Changes to a minibinder against a Streptomyces EFG/EF2 domain protein

The target is a translation elongation factor EFG/EF2 domain-containing protein from Streptomyces.

Target sequence: MTGTPAPVPGLPVPVRDVSVRVLKNIGGCGPYAYVVARFEPPDPRDGPPGPDGLELLNAVPERHLPTEFLPALRSGLVAGLDGVAATVLLTDGGFHEVDSSEPGFRLAGRCAGRAALIGAGLLPPHEAASLPWTTWPGRPWLGPKRRAGRKVRGTGRPGAGGP

Starting binder: NKLSEEELREVLEAIDLFFKWRDAVRKGDNSEEARRTAIKFARLLQKYKPEFLEMARELGLDEIIDFYLN

Predicted structure:
Amino acid sequence: MTGTPAPVPGLPVPVRDVSVRVLKNIGGCGPYAYVVARFEPPDPRDGPPGPDGLELLNAVPERHLPTEFLPALRSGLVAGLDGVAATVLLTDGGFHEVDSSEPGFRLAGRCAGRAALIGAGLLPPHEAASLPWTTWPGRPWLGPKRRAGRKVRGTGRPGAGGP
Amino acid sequence: NKLSEEELREVLEAIDLFFKWRDAVRKGDNSEEARRTAIKFARLLQKYKPEFLEMARELGLDEIIDFYLN
């Protein structure tokens, strides 16, 4: 580069309490990974974002989210954010000693990043239909005629900040 | 033990921010101030996690110990 790299476009608004719980389908075929994250626009006073535009901050105790999964989760977040810069704070997590895996956490990161793009208005609301396992307070509602599978009544509270 | 004066101040700030963050969580406080507190805490934690935990143990700060070590 002959000069400063082109700025990475940043998330324009925060997207709070994005929760992803990747659930195992059939023995050994589906991973388990649980994360809750907050997505913030990058603050220009913090200096330039890193080379991939992501600052990933982890407040989750290791017993709930082992650090061995963070590189995969980071890789997924980068893919899901698709070149959009953000500061991301992990506030809750969960894993299963047998069923959790790096690909599961990579998938969780991708889902969370795509949810943040929808929540920030960078992807159309209908893209939410392709994000299973993923909730956030502003998630577009599909309407009363159709719900993707009936669920146990949802929590009144997205995952709390930290365990 | 090997912290400079500035590093020690930042570790003590992380301790203060941890308690503010946890209090905001318990209250359901979603204000911009609460969000900045969480981010600032997490940045200091990333920088100083071993020192933060060691200080919590030395000072007997049971909430931090229970949260991160137990």

None of these binders has been made or assayed; all structures and outcomes are predictions.

Step 1 examines Gln46→Tyr in binder helix 2, where glutamine grazes target Leu56 and Leu57. Predicted binding is greatly diminished relative to the parent, the best design so far. No reliable complex emerges, perhaps because the ring is too bulky here.

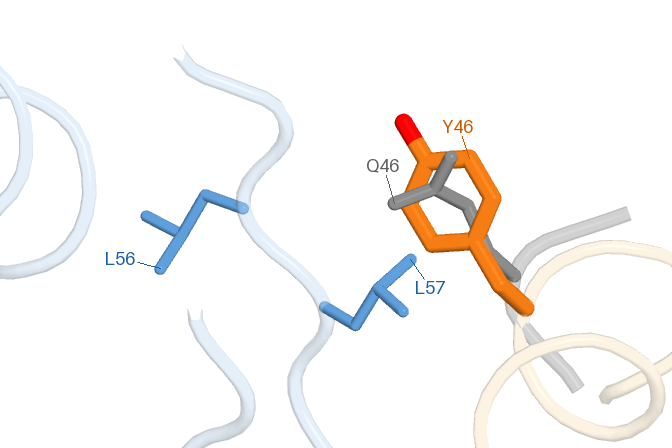
Gln46→Tyr near target Leu56 and Leu57, with the old side chain gray, the new one orange and target residues blue. These views use one predicted model apiece and draw its polar contacts as dashes; the description keeps to bonds found in a majority of the models.

Step 2 makes Arg22→Leu in helix 1, at a residue without lasting target contact. According to the prediction, the variant binds far worse than the parent. Its placement is uncertain, and the contacts do not explain the loss.

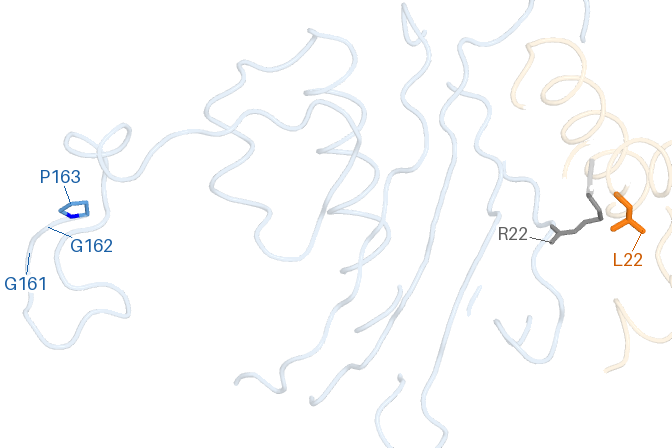
Arg22→Leu with target Gly161, Gly162 and Pro163.

Step 3 is Tyr68→Glu in helix 3. The tyrosine hydrogen-bonds to the backbone of target Ala59 and rests on Pro61. The change probably leaves binding much weaker, as modelled. No dependable arrangement is found; a charged glutamate seems a poor substitute for a ring against proline.

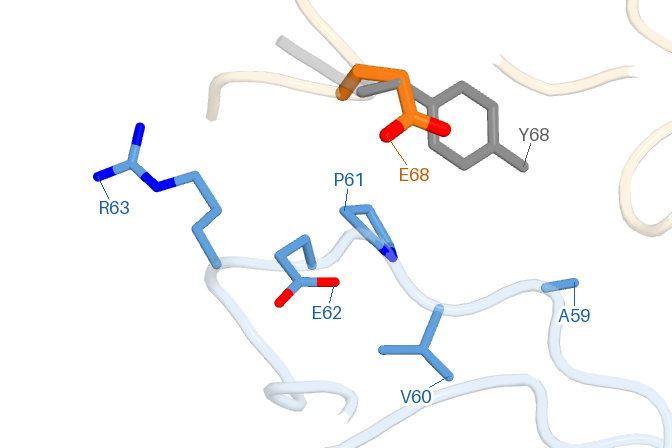
Tyr68→Glu with target Ala59 through Arg63.

Step 4 examines Arg43→Lys in helix 2. The arginine forms salt bridges with target Asp46 and Glu55 and lies against Asp46 and Leu57. Computed binding is diminished. Lysine keeps the bridges and the Leu57 contact but not the packing against Asp46, so arginine's shape may matter alongside its charge.

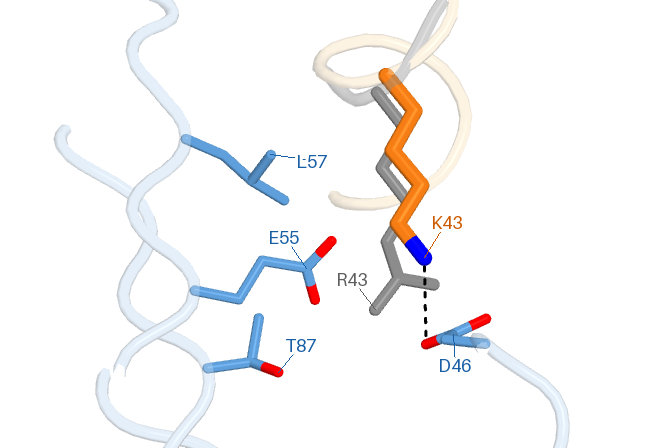
Arg43→Lys with target Asp46, Glu55, Leu57 and Thr87.

Step 5 combines Val25→Ile + Leu45→Ala. Val25 in helix 1 has no persistent target partner, while Leu45 in helix 2 brushes target Asn58 and Ala59. The prediction has this variant binding far worse than the parent. Its position is unresolved, and neither change can be singled out.

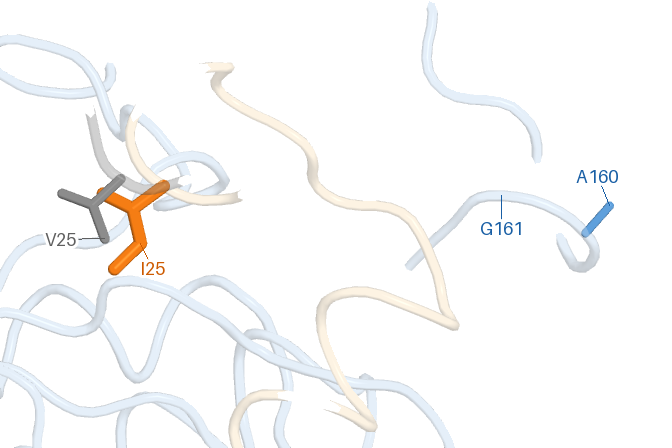
Val25→Ile with target Ala160 and Gly161.

Step 6, Arg43→Glu, reverses the charge that pairs with target Asp46 and Glu55. The binder is expected to hold much less tightly. No trustworthy complex results, plausibly because these acidic residues repel glutamate.

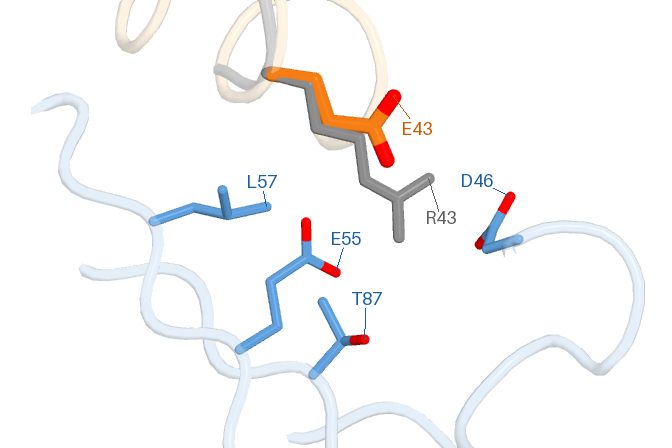
Arg43→Glu, overlaid on the parent's pose, with target Asp46, Glu55, Leu57 and Thr87.

Step 7 examines Asn30→Asp + Ile39→Leu. Asn30, in a binder loop, makes a backbone hydrogen bond with target Arg16, and Ile39 in helix 2 sits against target Leu57 and Leu89. Predicted binding is greatly enhanced, and this variant becomes the parent.

Asp30 lies against target Arg16 and forms salt bridges with it and Arg38, while Leu39 meets target Glu40, Thr87 and Leu89. Binder Arg35 now packs against target Glu40 and no longer crowds the like charge of Arg16, although binder Arg36 comes near target Arg45. Better charge pairing and a different hydrophobic fit may both contribute, but their shares cannot be separated.

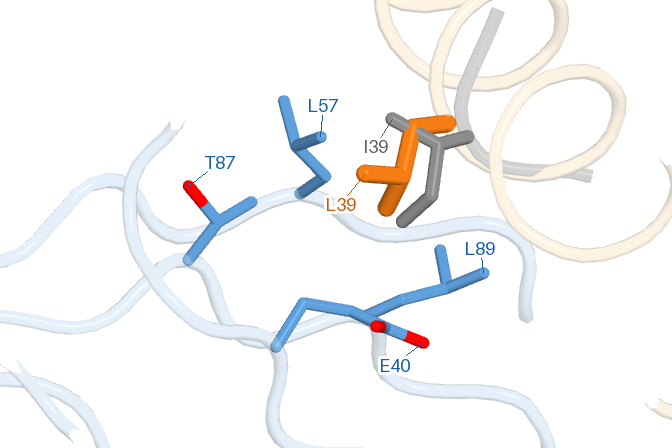
Ile39→Leu with target Glu40, Leu57, Thr87 and Leu89.

Step 8, Gln46→Leu, replaces the glutamine that skims target Leu56 and Leu57. According to the prediction, it binds far worse than the new parent. Leucine only brushes Leu57, and binder Leu39 loses target Thr87. The change apparently gives up a polar group without gaining useful packing.

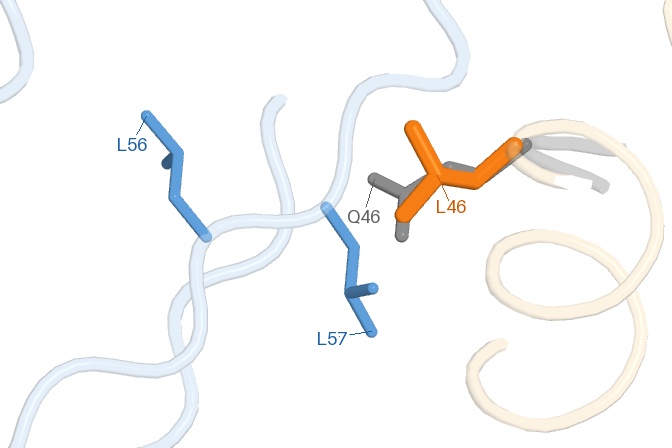
Gln46→Leu with target Leu56 and Leu57.

Step 9, Gln46→Asn, shortens that same lightly touching side chain. Binding probably tightens, by the computation, and the change is carried forward. Asn46 rests against target Asn58 and hydrogen-bonds to its backbone. The shorter amide seems to suit this strand in a way that glutamine, leucine and tyrosine do not.

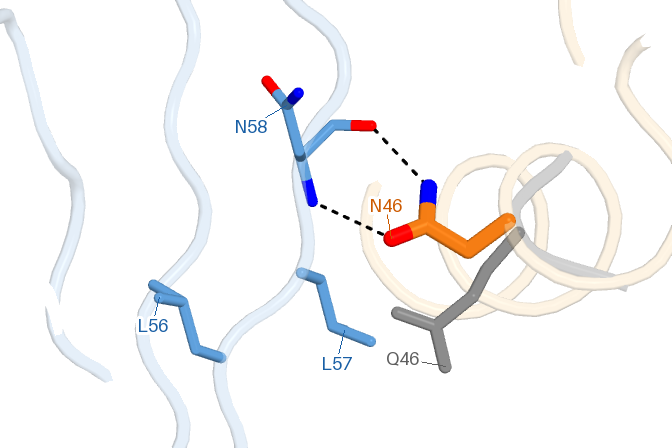
Gln46→Asn with target Leu56, Leu57 and Asn58.

Step 10 examines Arg36→Lys + Thr37→Val in helix 2. Arg36 forms salt bridges with target Asp43 and Asp46, close to the like-charged Arg45; binder Thr37 has no stable target contact. Modelled binding is sharply diminished. Neither new residue engages the target, and binder Leu39 loses target Thr87, though binder Asp30 gains packing against target Arg16. The lost bridges are a plausible cause, but the valine may contribute.

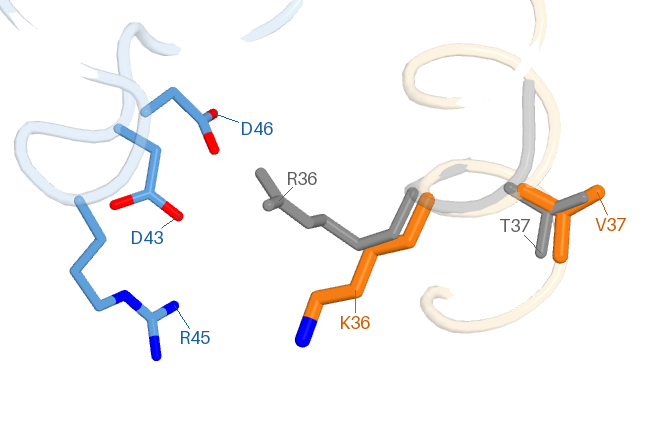
Arg36→Lys + Thr37→Val with target Asp43, Arg45 and Asp46.

Step 11 is Phe67→Met in helix 3, where phenylalanine lies on target Pro61 and makes a backbone hydrogen bond with Arg63. The variant is predicted to bind far worse than the parent. The hydrogen bond survives, but the proline contact goes, while binder Trp21 picks up target Leu89 and Thr91. A flat ring likely covers proline better than flexible methionine does.

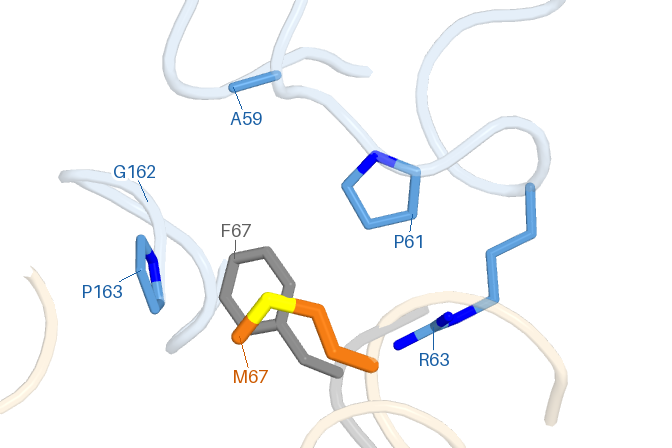
Phe67→Met with target Ala59, Pro61 and Arg63.

Step 12, Arg36→Phe, replaces the arginine paired with target Asp43 and Asp46. The expected result is looser binding. Phenylalanine finds no steady partner, and the shifts at binder Asp30 and Leu39 seen in step 10 recur. Since lysine also fails to engage, arginine's reach may be what suits this acidic patch.

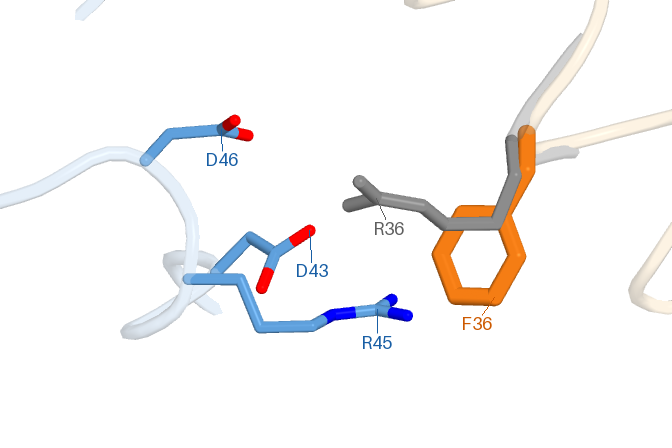
Arg36→Phe with target Asp43, Arg45 and Asp46.

Step 13 examines Asp30→Phe + Leu39→Ser. The aspartate pairs with target Arg16 and Arg38, and the leucine contacts target Glu40, Thr87 and Leu89. Predicted binding is greatly diminished. The binder cannot be placed reliably; losing the charge, the hydrophobic bulk or both could be responsible.

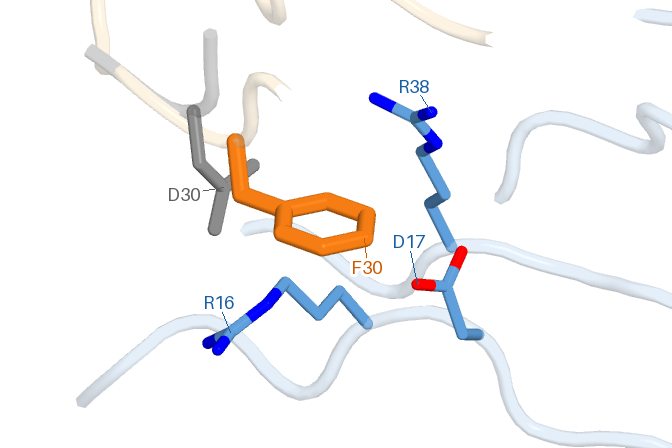
Asp30→Phe with target Arg16, Asp17 and Arg38.

Step 14 makes Ala42→Ser + Arg43→Ala in helix 2. Both old residues touch target Leu57, and the arginine bridges to target Asp46 and Glu55. According to the prediction, binding is far worse than the parent's. There is no convincing bound arrangement. Removing the salt bridges is a likely factor, though a polar serine beside Leu57 could also hurt.

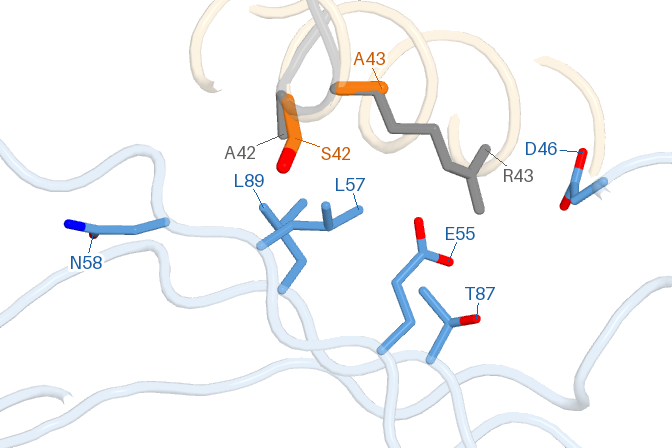
Ala42→Ser + Arg43→Ala, overlaid on the parent's pose, with target Asp46, Glu55, Leu57 and their neighbours.

Step 15 is Arg43→Lys + Asn70→Phe. Arg43 contacts target Asp46, Glu55 and Leu57, while the binder's terminal Asn70 grazes target Arg63. The pair probably leaves binding much weaker, as computed. Lysine retains those partners, and Phe70 makes a backbone hydrogen bond with Arg63.

Elsewhere, binder Asp30 adds contact with target Arg16, but binder Arg35 crowds that same positive charge. Binder Arg36 leaves target Asp43 and Arg45, and binder Leu39 loses target Thr87. Step 4 suggests that lysine accounts for some of the loss.

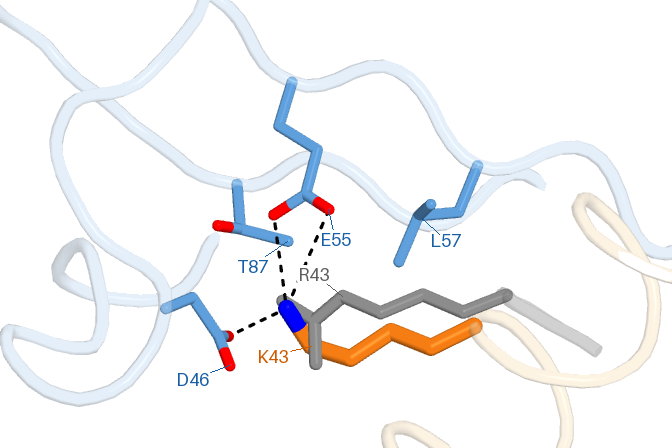
Arg43→Lys with target Asp46, Glu55, Leu57 and Thr87.

Step 16 examines Arg35→Met + Leu39→Phe in helix 2. Arg35 lies against target Pro14 and Glu40, forming a salt bridge with the latter; binder Leu39 meets target Glu40, Thr87 and Leu89. Predicted binding is diminished. Methionine touches target Arg16 and Glu40 without a bridge, and phenylalanine adds target Arg38 to leucine's partners. Binder Asp30 trades its bridge to Arg16 for a backbone hydrogen bond, and binder Arg36 leaves target Asp43 and Arg45. The added packing apparently cannot repay the lost charge pairs.

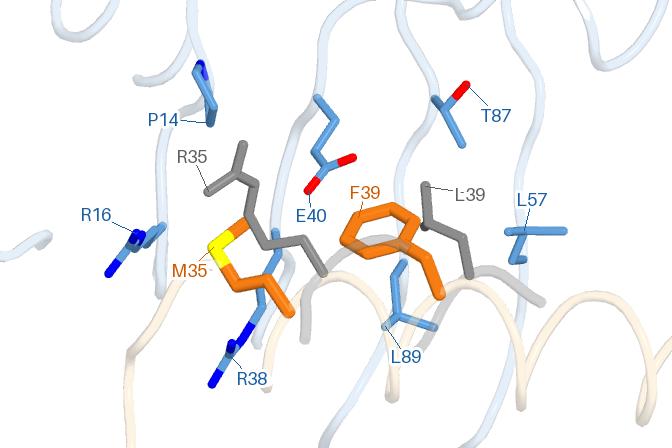
Arg35→Met + Leu39→Phe with target Pro14, Arg16, Arg38, Glu40, Thr87 and Leu89.

Step 17, Asp30→Tyr, replaces the loop residue bridging to target Arg16 and Arg38. According to the prediction, the variant binds better than the parent, and it is kept. Tyr30 lies against target Arg16, Asp17 and Arg38 and hydrogen-bonds to Asp17, while binder Tyr68 gains packing against target Ala59. A broad ring with a hydroxyl seems to outweigh the salt bridges. The phenylalanine of step 13 lacks that hydroxyl, but it comes with Leu39→Ser, so the comparison does not isolate it.

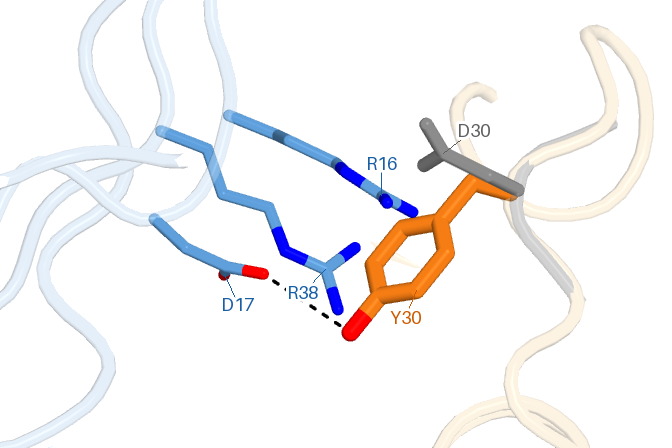
Asp30→Tyr with target Arg16, Asp17 and Arg38.

This is the best design overall. It carries Asn30→Tyr + Ile39→Leu + Gln46→Asn, has a confidently modelled interface, and is predicted to bind far better than the start.

Final binder: NKLSEEELREVLEAIDLFFKWRDAVRKGDYSEEARRTALKFARLLNKYKPEFLEMARELGLDEIIDFYLN

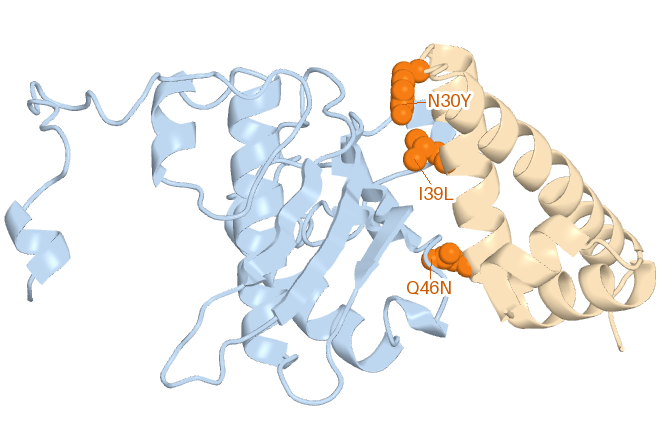
The final complex, with the target pale blue, the binder pale orange and side chains that differ from the start as orange spheres.

The predictions favor a binder whose helix 2 lays modest hydrophobic side chains on the target's strands: Leu39 against target Glu40, Thr87 and Leu89, and Ala42 against target Leu57. Around these, they favor a short amide at binder position 46 for the backbone of target Asn58, and arginine at 43 for target Asp46 and Glu55. Arginine at 35 suits target Glu40, though it is never changed alone. Arginine is also preferred at 36, even though its salt bridges are not evident in the final model.

Aromatic residues are favored against the target's loops: binder Tyr30 at target Arg16 and Asp17, and binder Phe67 and Tyr68 on target Pro61, with binder Trp21 and Leu45 touching target Ala59 nearby. The predictions argue against lysine or an acid at binder position 43, tyrosine or leucine at 46, and removing the rings at 67 or 68. They also caution against treating a residue such as binder Arg22 as free to change merely because it has no steady partner on the target.